Scientist: A histidine on a helix of the target, an Hpt domain-containing protein from Zooshikella, meets both a tyrosine and a glutamine in our nanobody's CDR3 loop.

The target sequence is MEHIDLAALQELQEVMEDEYNQLVETFIRDSEQRIAAMDEALAEHDAEQMRELAHSLKGSCLNMFITPLAHLAREIENLARERQLEPISPLILGLQQEFKTVSRLLKETLTD

The starting binder is EVQLVESGGGLVQAGGSLRLSCVASGIDISDIVLAWYRQPPGNERDWVATIVPVETAYADSVKGRFTVSRDNAKNTLYLQMNSLEPEDTATYYCWDAYNQIWGQGTLVTVSS

Here is the predicted structure of the unmutated complex.
Amino acid sequence: MEHIDLAALQELQEVMEDEYNQLVETFIRDSEQRIAAMDEALAEHDAEQMRELAHSLKGSCLNMFITPLAHLAREIENLARERQLEPISPLILGLQQEFKTVSRLLKETLTD
Amino acid sequence: EVQLVESGGGLVQAGGSLRLSCVASGIDISDIVLAWYRQPPGNERDWVATIVPVETAYADSVKGRFTVSRDNAKNTLYLQMNSLEPEDTATYYCWDAYNQIWGQGTLVTVSS
């Protein structure tokens, strides 16, 4: 299973040069914060906040070529838009697990 | 290419049981997010259950009657349906959240 398009990411790394590591570290930190905020939005039944968090995470993942995580975020966004919060809880758990894998892979691409 | 093929649908009397299968090819199902949805005749698609690596979640309308399991050796997702009611009549679909792929569906008709 391809969690990240590593060929595309390598191309981005060559373009970004010295700024690549900061891009990855910022993505990881921001994504952790958004995923944690999803738990709060679900507990508060805040569908609009859930939709906005999912939309932002989807965009960040696509910009980093992280398609499976982006697809999970897209489904959460779609369900939140329709105020169907019941199916979102298991998707957040799946998102958290996929994010752990993605974070490990991204850290392996960092340079000294 | 990722494909999902559902089977096991048919006609069953109210109170009966049925087991649906979703055979996957082109992807390993062991650690991804999968779901069952259903579409009653003339209605929109409804969420039934979602399985993630750590747990399974169910729609309230099926809790206690339906059980999801996966057989990693056969790359197959199952939906065991017990105590069936006429309101369970629908085409049942298997869904892969990561690739956003649907199966073709299998029809379940519950007669009174």

Colleague: The complexes we are discussing are models, so every binding outcome is computed rather than measured. Numbering runs sequentially along each chain, not by an antibody scheme. That histidine is target H71. The binder's CDR2 lies along target P90 to Q97, and its framework reaches target E75 and E86.

Scientist: The first trial is P53→A + Q100→G. Binder P53 rests on target Q97, while Q100 hydrogen-bonds to target R74 and the H71 backbone. Is binding preserved?

Colleague: No, predicted binding is reduced, so the starting design stays. G100 keeps a backbone bond to H71 but loses R74, and A53 only grazes Q97. Those losses may matter, but neither change is isolated.

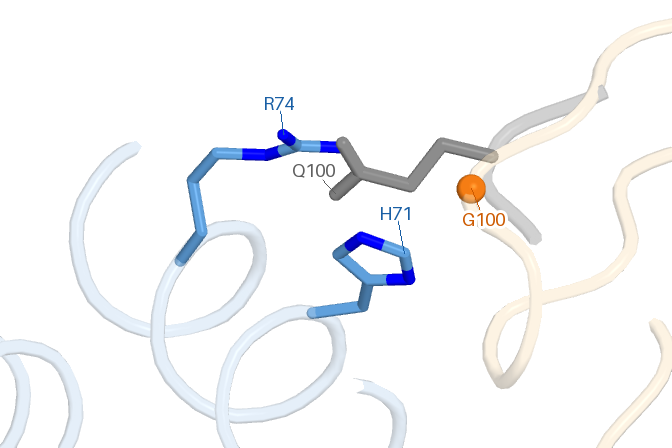
Q100→G beside target H71 and R74, with the old side chain gray, the new one orange and target residues blue. In every panel, a dashed line is a polar contact in that particular model; a bond that most other predictions lack is treated as absent in the text.

Scientist: Evaluate V54→I + Y58→N. Binder V54 lies against target Q97, and Y58 just brushes target E86.

Colleague: There is no discernible effect on predicted affinity, and neither is kept. Both new residues make much the same contacts as the old, which may explain it.

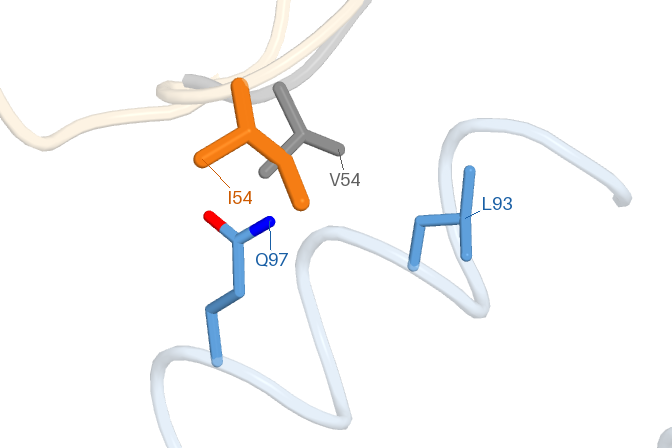
V54→I near target L93 and Q97.

Scientist: Binder V52 sits on target G94, W95 on target E75, and A97 is just within reach of target H71 and L72. True or false: V52→I + W95→T + A97→K would cost binding.

Colleague: True, predicted binding falls sharply, and we drop the variant. No reliable complex emerges. Losing the broad tryptophan ring or crowding in a lysine could each be responsible.

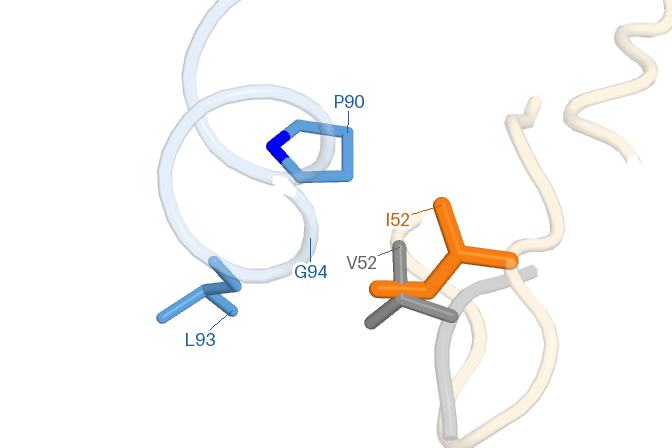
V52→I near target P90, L93 and G94.

Scientist: Does A97→G + N99→T + Q100→G reduce affinity? Binder A97 and N99 only skim target H71, while Q100 bonds to it and to target R74.

Colleague: No, predicted affinity increases, making this the best design so far. T99 gains a backbone hydrogen bond to H71, though G100 hardly reaches it. Binder R45 gains a backbone bond to target Q84, and W95 meets target L91. Binder Y98 trades its bond to target E98 for one to the target E2 backbone. Smaller side chains may let the loop resettle, but the credit is shared.

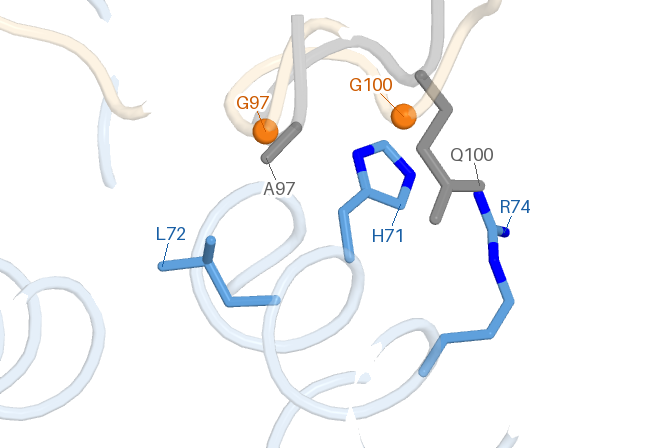
Q100→G and A97→G near target H71, L72 and R74.

Scientist: On that design, binder V52 lightly touches target P90 and G94, and G97 skims target P68, H71 and L72. Does binding survive V52→S + G97→L?

Colleague: No, it is predicted to be greatly reduced, so both are discarded. The binder finds no dependable position. Leucine may be too bulky at 97, though serine also removes nonpolar surface at 52.

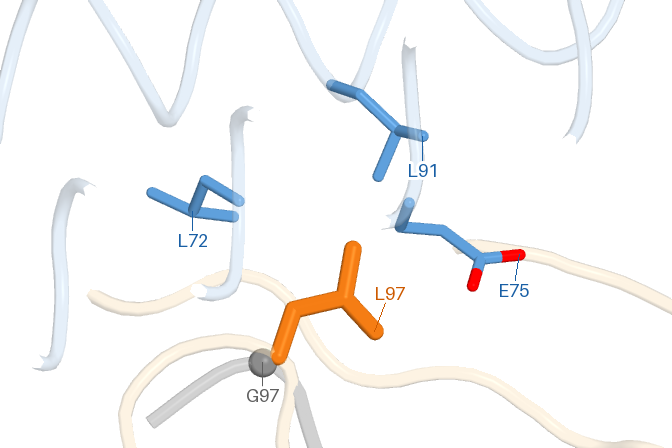
G97→L near target L72, E75 and L91.

Scientist: What is the effect of E55→Q + Y98→G? Binder E55 leans on target L93. Y98 covers target M1, E2 and P68, and has a backbone bond to target H71.

Colleague: Predicted affinity decreases steeply, and neither is kept. There is no convincing complex to inspect. I suspect the missing aromatic ring, since glutamine preserves glutamate's shape, but that is an inference.

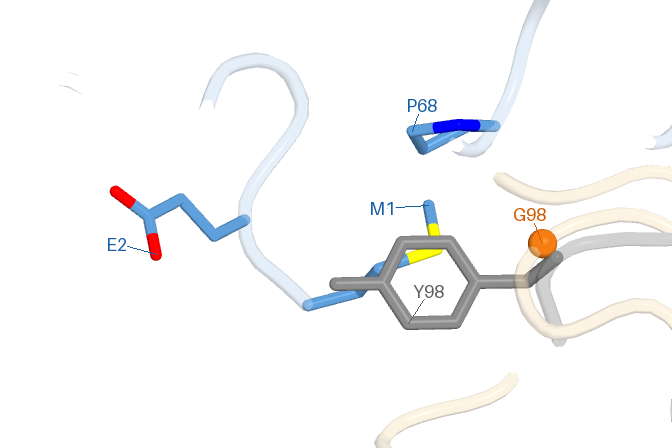
Y98→G beside target M1, E2 and P68.

Scientist: Binder T50 rests on target P90. True or false: T50→I loses binding.

Colleague: True, the models predict a loss, so threonine stays. Isoleucine reaches target P87, P90 and L91, but binder W47 leaves P90, and the backbone bonds from binder R45 and D60 to target Q84 and E86 disappear. Its branched bulk may displace the neighboring framework.

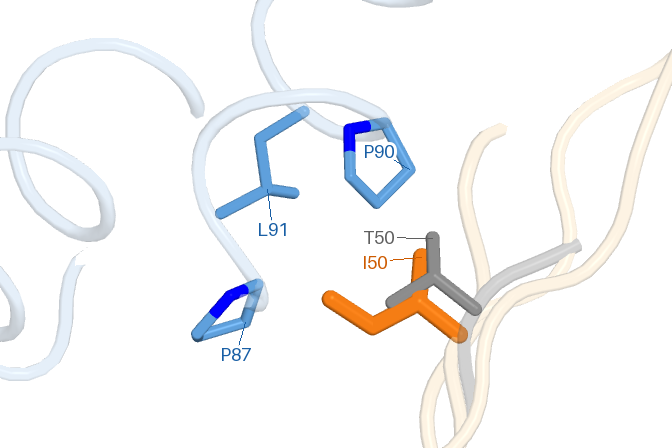
T50→I against target P87, P90 and L91.

Scientist: Does P53→G alone lower affinity, given that the proline lies on target Q97?

Colleague: No, predicted affinity seems steady, and the best design so far is unchanged. Glycine makes no lasting contact, so the proline's touch probably contributes little.

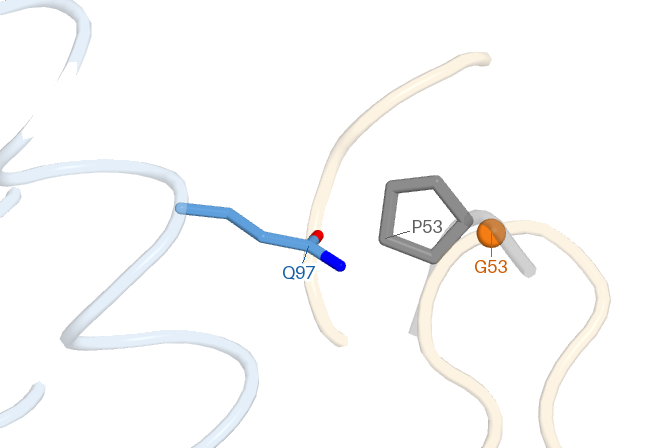
P53→G near target Q97.

Scientist: Is binding preserved with D28→T + T50→M? Binder D28 grazes target M1, and T50 sits on target P90.

Colleague: Preserved and improved, by prediction, and both carry forward. M50 covers target P90 and L91, and binder W47 adds a backbone bond to target Q84. T28 remains marginal. Flexible, unbranched methionine may fit where isoleucine disturbs its neighbors, although removing the charge at 28 could also help.

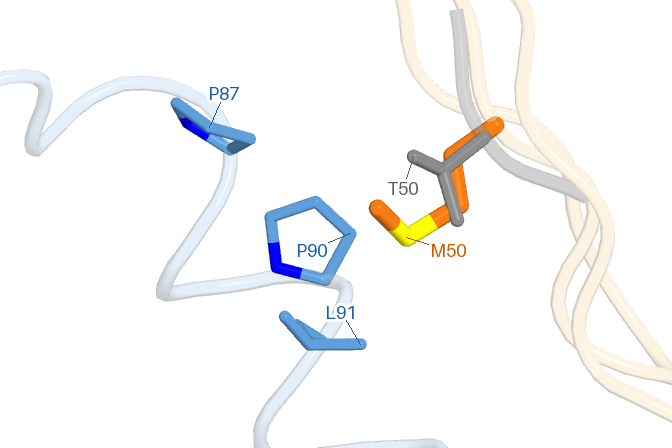
T50→M near target P87, P90 and L91.

Scientist: Evaluate I32→L + A59→T + T99→D. Binder I32 and A59 brush target M1 and E86 respectively, and T99 has its backbone bond to target H71.

Colleague: Computed affinity drops heavily, so we keep none. T59 gains a hydrogen bond to E86, but L32 and D99 have no stable contact, and binder R45 loses target Q84. The lost backbone bonds may outweigh the new bond.

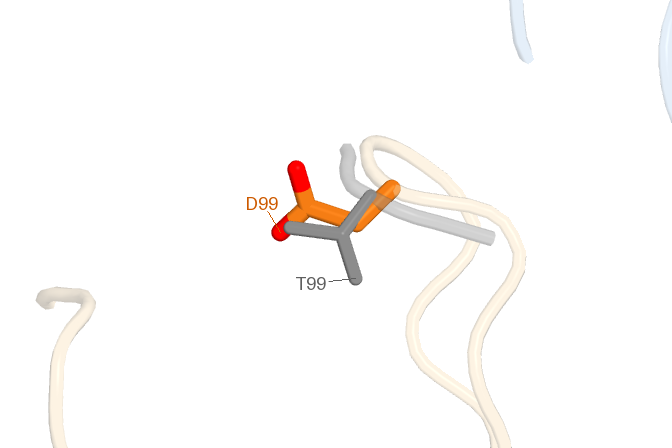
T99→D, with the old binder overlaid on the new pose and no target residue close enough to draw.

Scientist: Binder Y98 lies on target M1 and P68 and bonds with the target E2 backbone and H71. True or false: Y98→W would cost binding.

Colleague: False, it gains predicted binding and becomes the best design so far. Tryptophan keeps the backbone bond to H71 and spreads over target M1, E2, H3 and P68. That wider coverage apparently outweighs the lost hydrogen bond to E2 and looser packing at binder V33 and P53.

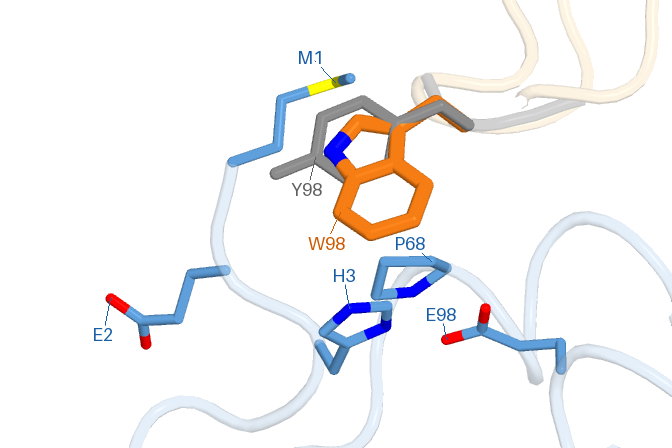
Y98→W among target M1, E2, H3, P68 and E98.

Scientist: Binder A57 sits against target P90. Does A57→H reduce affinity?

Colleague: Yes, predicted affinity falls a long way, and alanine stays. No credible complex forms in the models. A methyl group suits close contact with proline, and there is probably no room for histidine's polar ring.

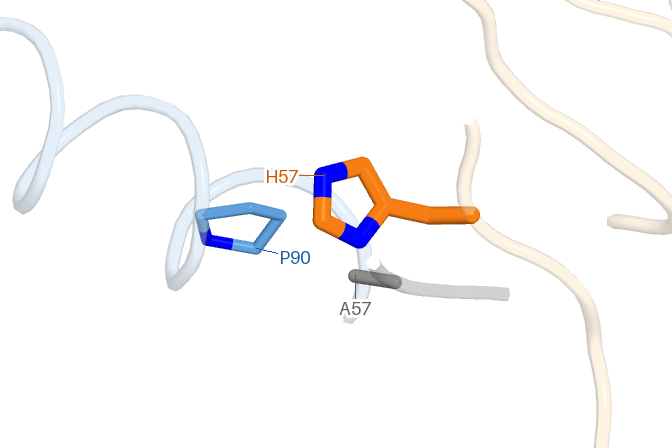
A57→H beside target P90.

Scientist: Is binding preserved with G97→I alone? The glycine only skims target P68, H71 and L72.

Colleague: No, predicted binding is severely reduced, so glycine remains. The models give no trustworthy placement. This isolates position 97 and suggests that it lies too close to the target helix for bulk, consistent with the lysine and leucine variants.

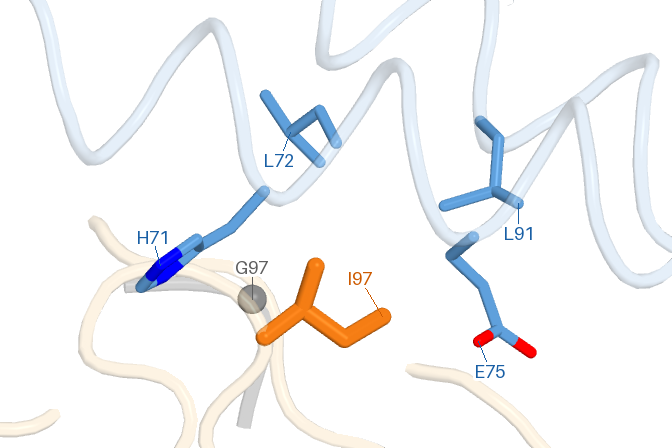
G97→I near target H71, L72, E75 and L91.

Scientist: How does V33→T + G97→K + G100→Y affect affinity? Binder V33 contacts target L72, G97 grazes it, and G100 lightly touches target H71 and R74.

Colleague: Expected affinity decreases sharply, and the set is dropped. Again the binding arrangement is uncertain. Crowding at 97 could be enough, so this says little about the other changes.

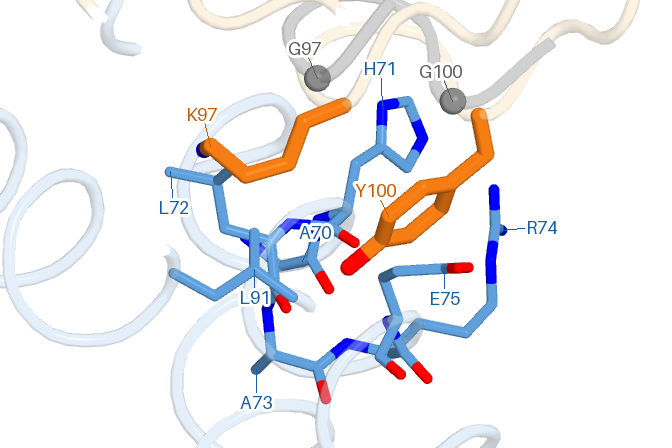
G97→K and G100→Y overlaid on the earlier design's pose, near target H71, L72, R74, E75 and L91.

Scientist: Binder S30 has no steady contact, P53 brushes target Q97, and G97 skims target H71 and L72. True or false: S30→Y + P53→R + G97→P loses binding.

Colleague: True, the predicted loss is large, and none is kept. Yet Y30 bonds to target E98, R53 lies on Q97, and P97 contacts H71 and L72. Binder T99 loses its H71 bond, and Y37 leaves target L79. Proline may distort the loop, but the contacts hardly explain so large a drop.

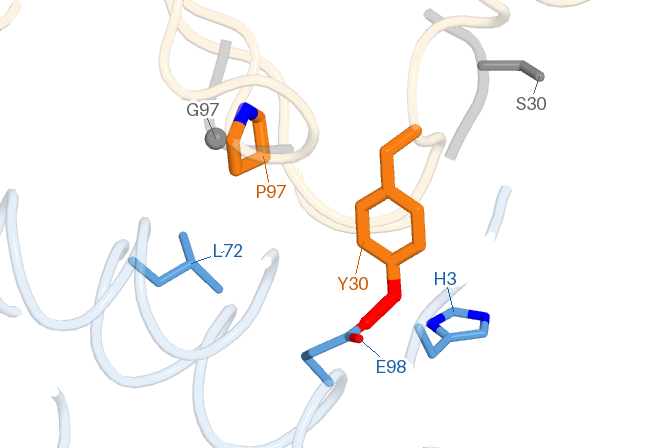
G97→P and S30→Y near target H3, L72 and E98.

Scientist: Does V52→M + P53→S + W98→Y weaken binding? Binder V52 rests on target P90 and L93, P53 grazes target Q97, and W98 spans target M1 to H3 and P68.

Colleague: Yes, predicted affinity is much lower, so we drop them. M52 extends to target G94 and Q97, and S53 brushes L93, but Y98 covers less than tryptophan. Binder R45 and W47 both lose their bonds to target Q84. Giving up tryptophan probably contributes, and methionine may shift the framework.

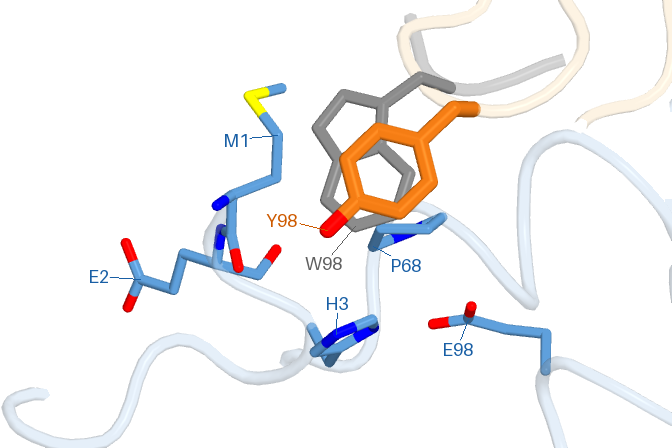
W98→Y among target M1, E2, H3, P68 and E98.

Scientist: Which design is best overall?

Colleague: The one carrying D28→T + T50→M + A97→G + Y98→W + N99→T + Q100→G. Its predicted binding is far better than the starting design's, with a confidently modelled interface.

Its sequence is EVQLVESGGGLVQAGGSLRLSCVASGITISDIVLAWYRQPPGNERDWVAMIVPVETAYADSVKGRFTVSRDNAKNTLYLQMNSLEPEDTATYYCWDGWTGIWGQGTLVTVSS

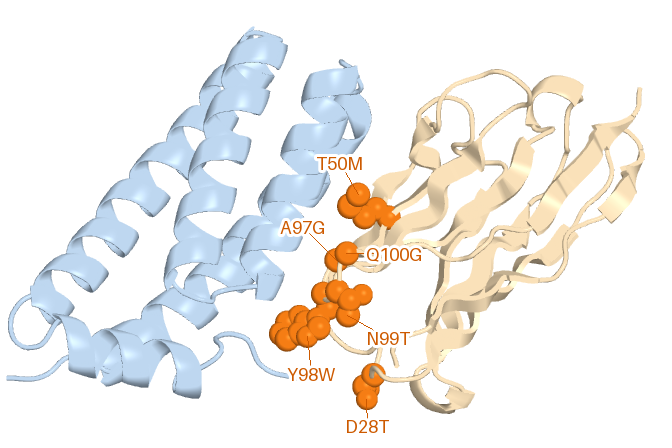
The final complex, with the target pale blue, the binder pale orange and side chains that differ from the start as orange spheres.

Scientist: So what does this target want from a binder?

Colleague: In CDR3, the predictions favor a large aromatic at 98, with tryptophan beating tyrosine over the target's N-terminus and P68. They favor a tiny residue at 97, and backbone bonds from 98 and 99 to target H71. Around target P90, L91 and L93, they favor flexible methionine at binder 50, valine at 52 and small alanine at 57.

The modelled interface also rests on binder V33 against target L72, Y37 and W95 at target E75, W47 on target P87 and P90, and backbone bonds to target Q84 and E86. The predictions argue against bulk at binder 57 or 97, isoleucine at 50, and extra local contacts that come at the expense of those backbone bonds.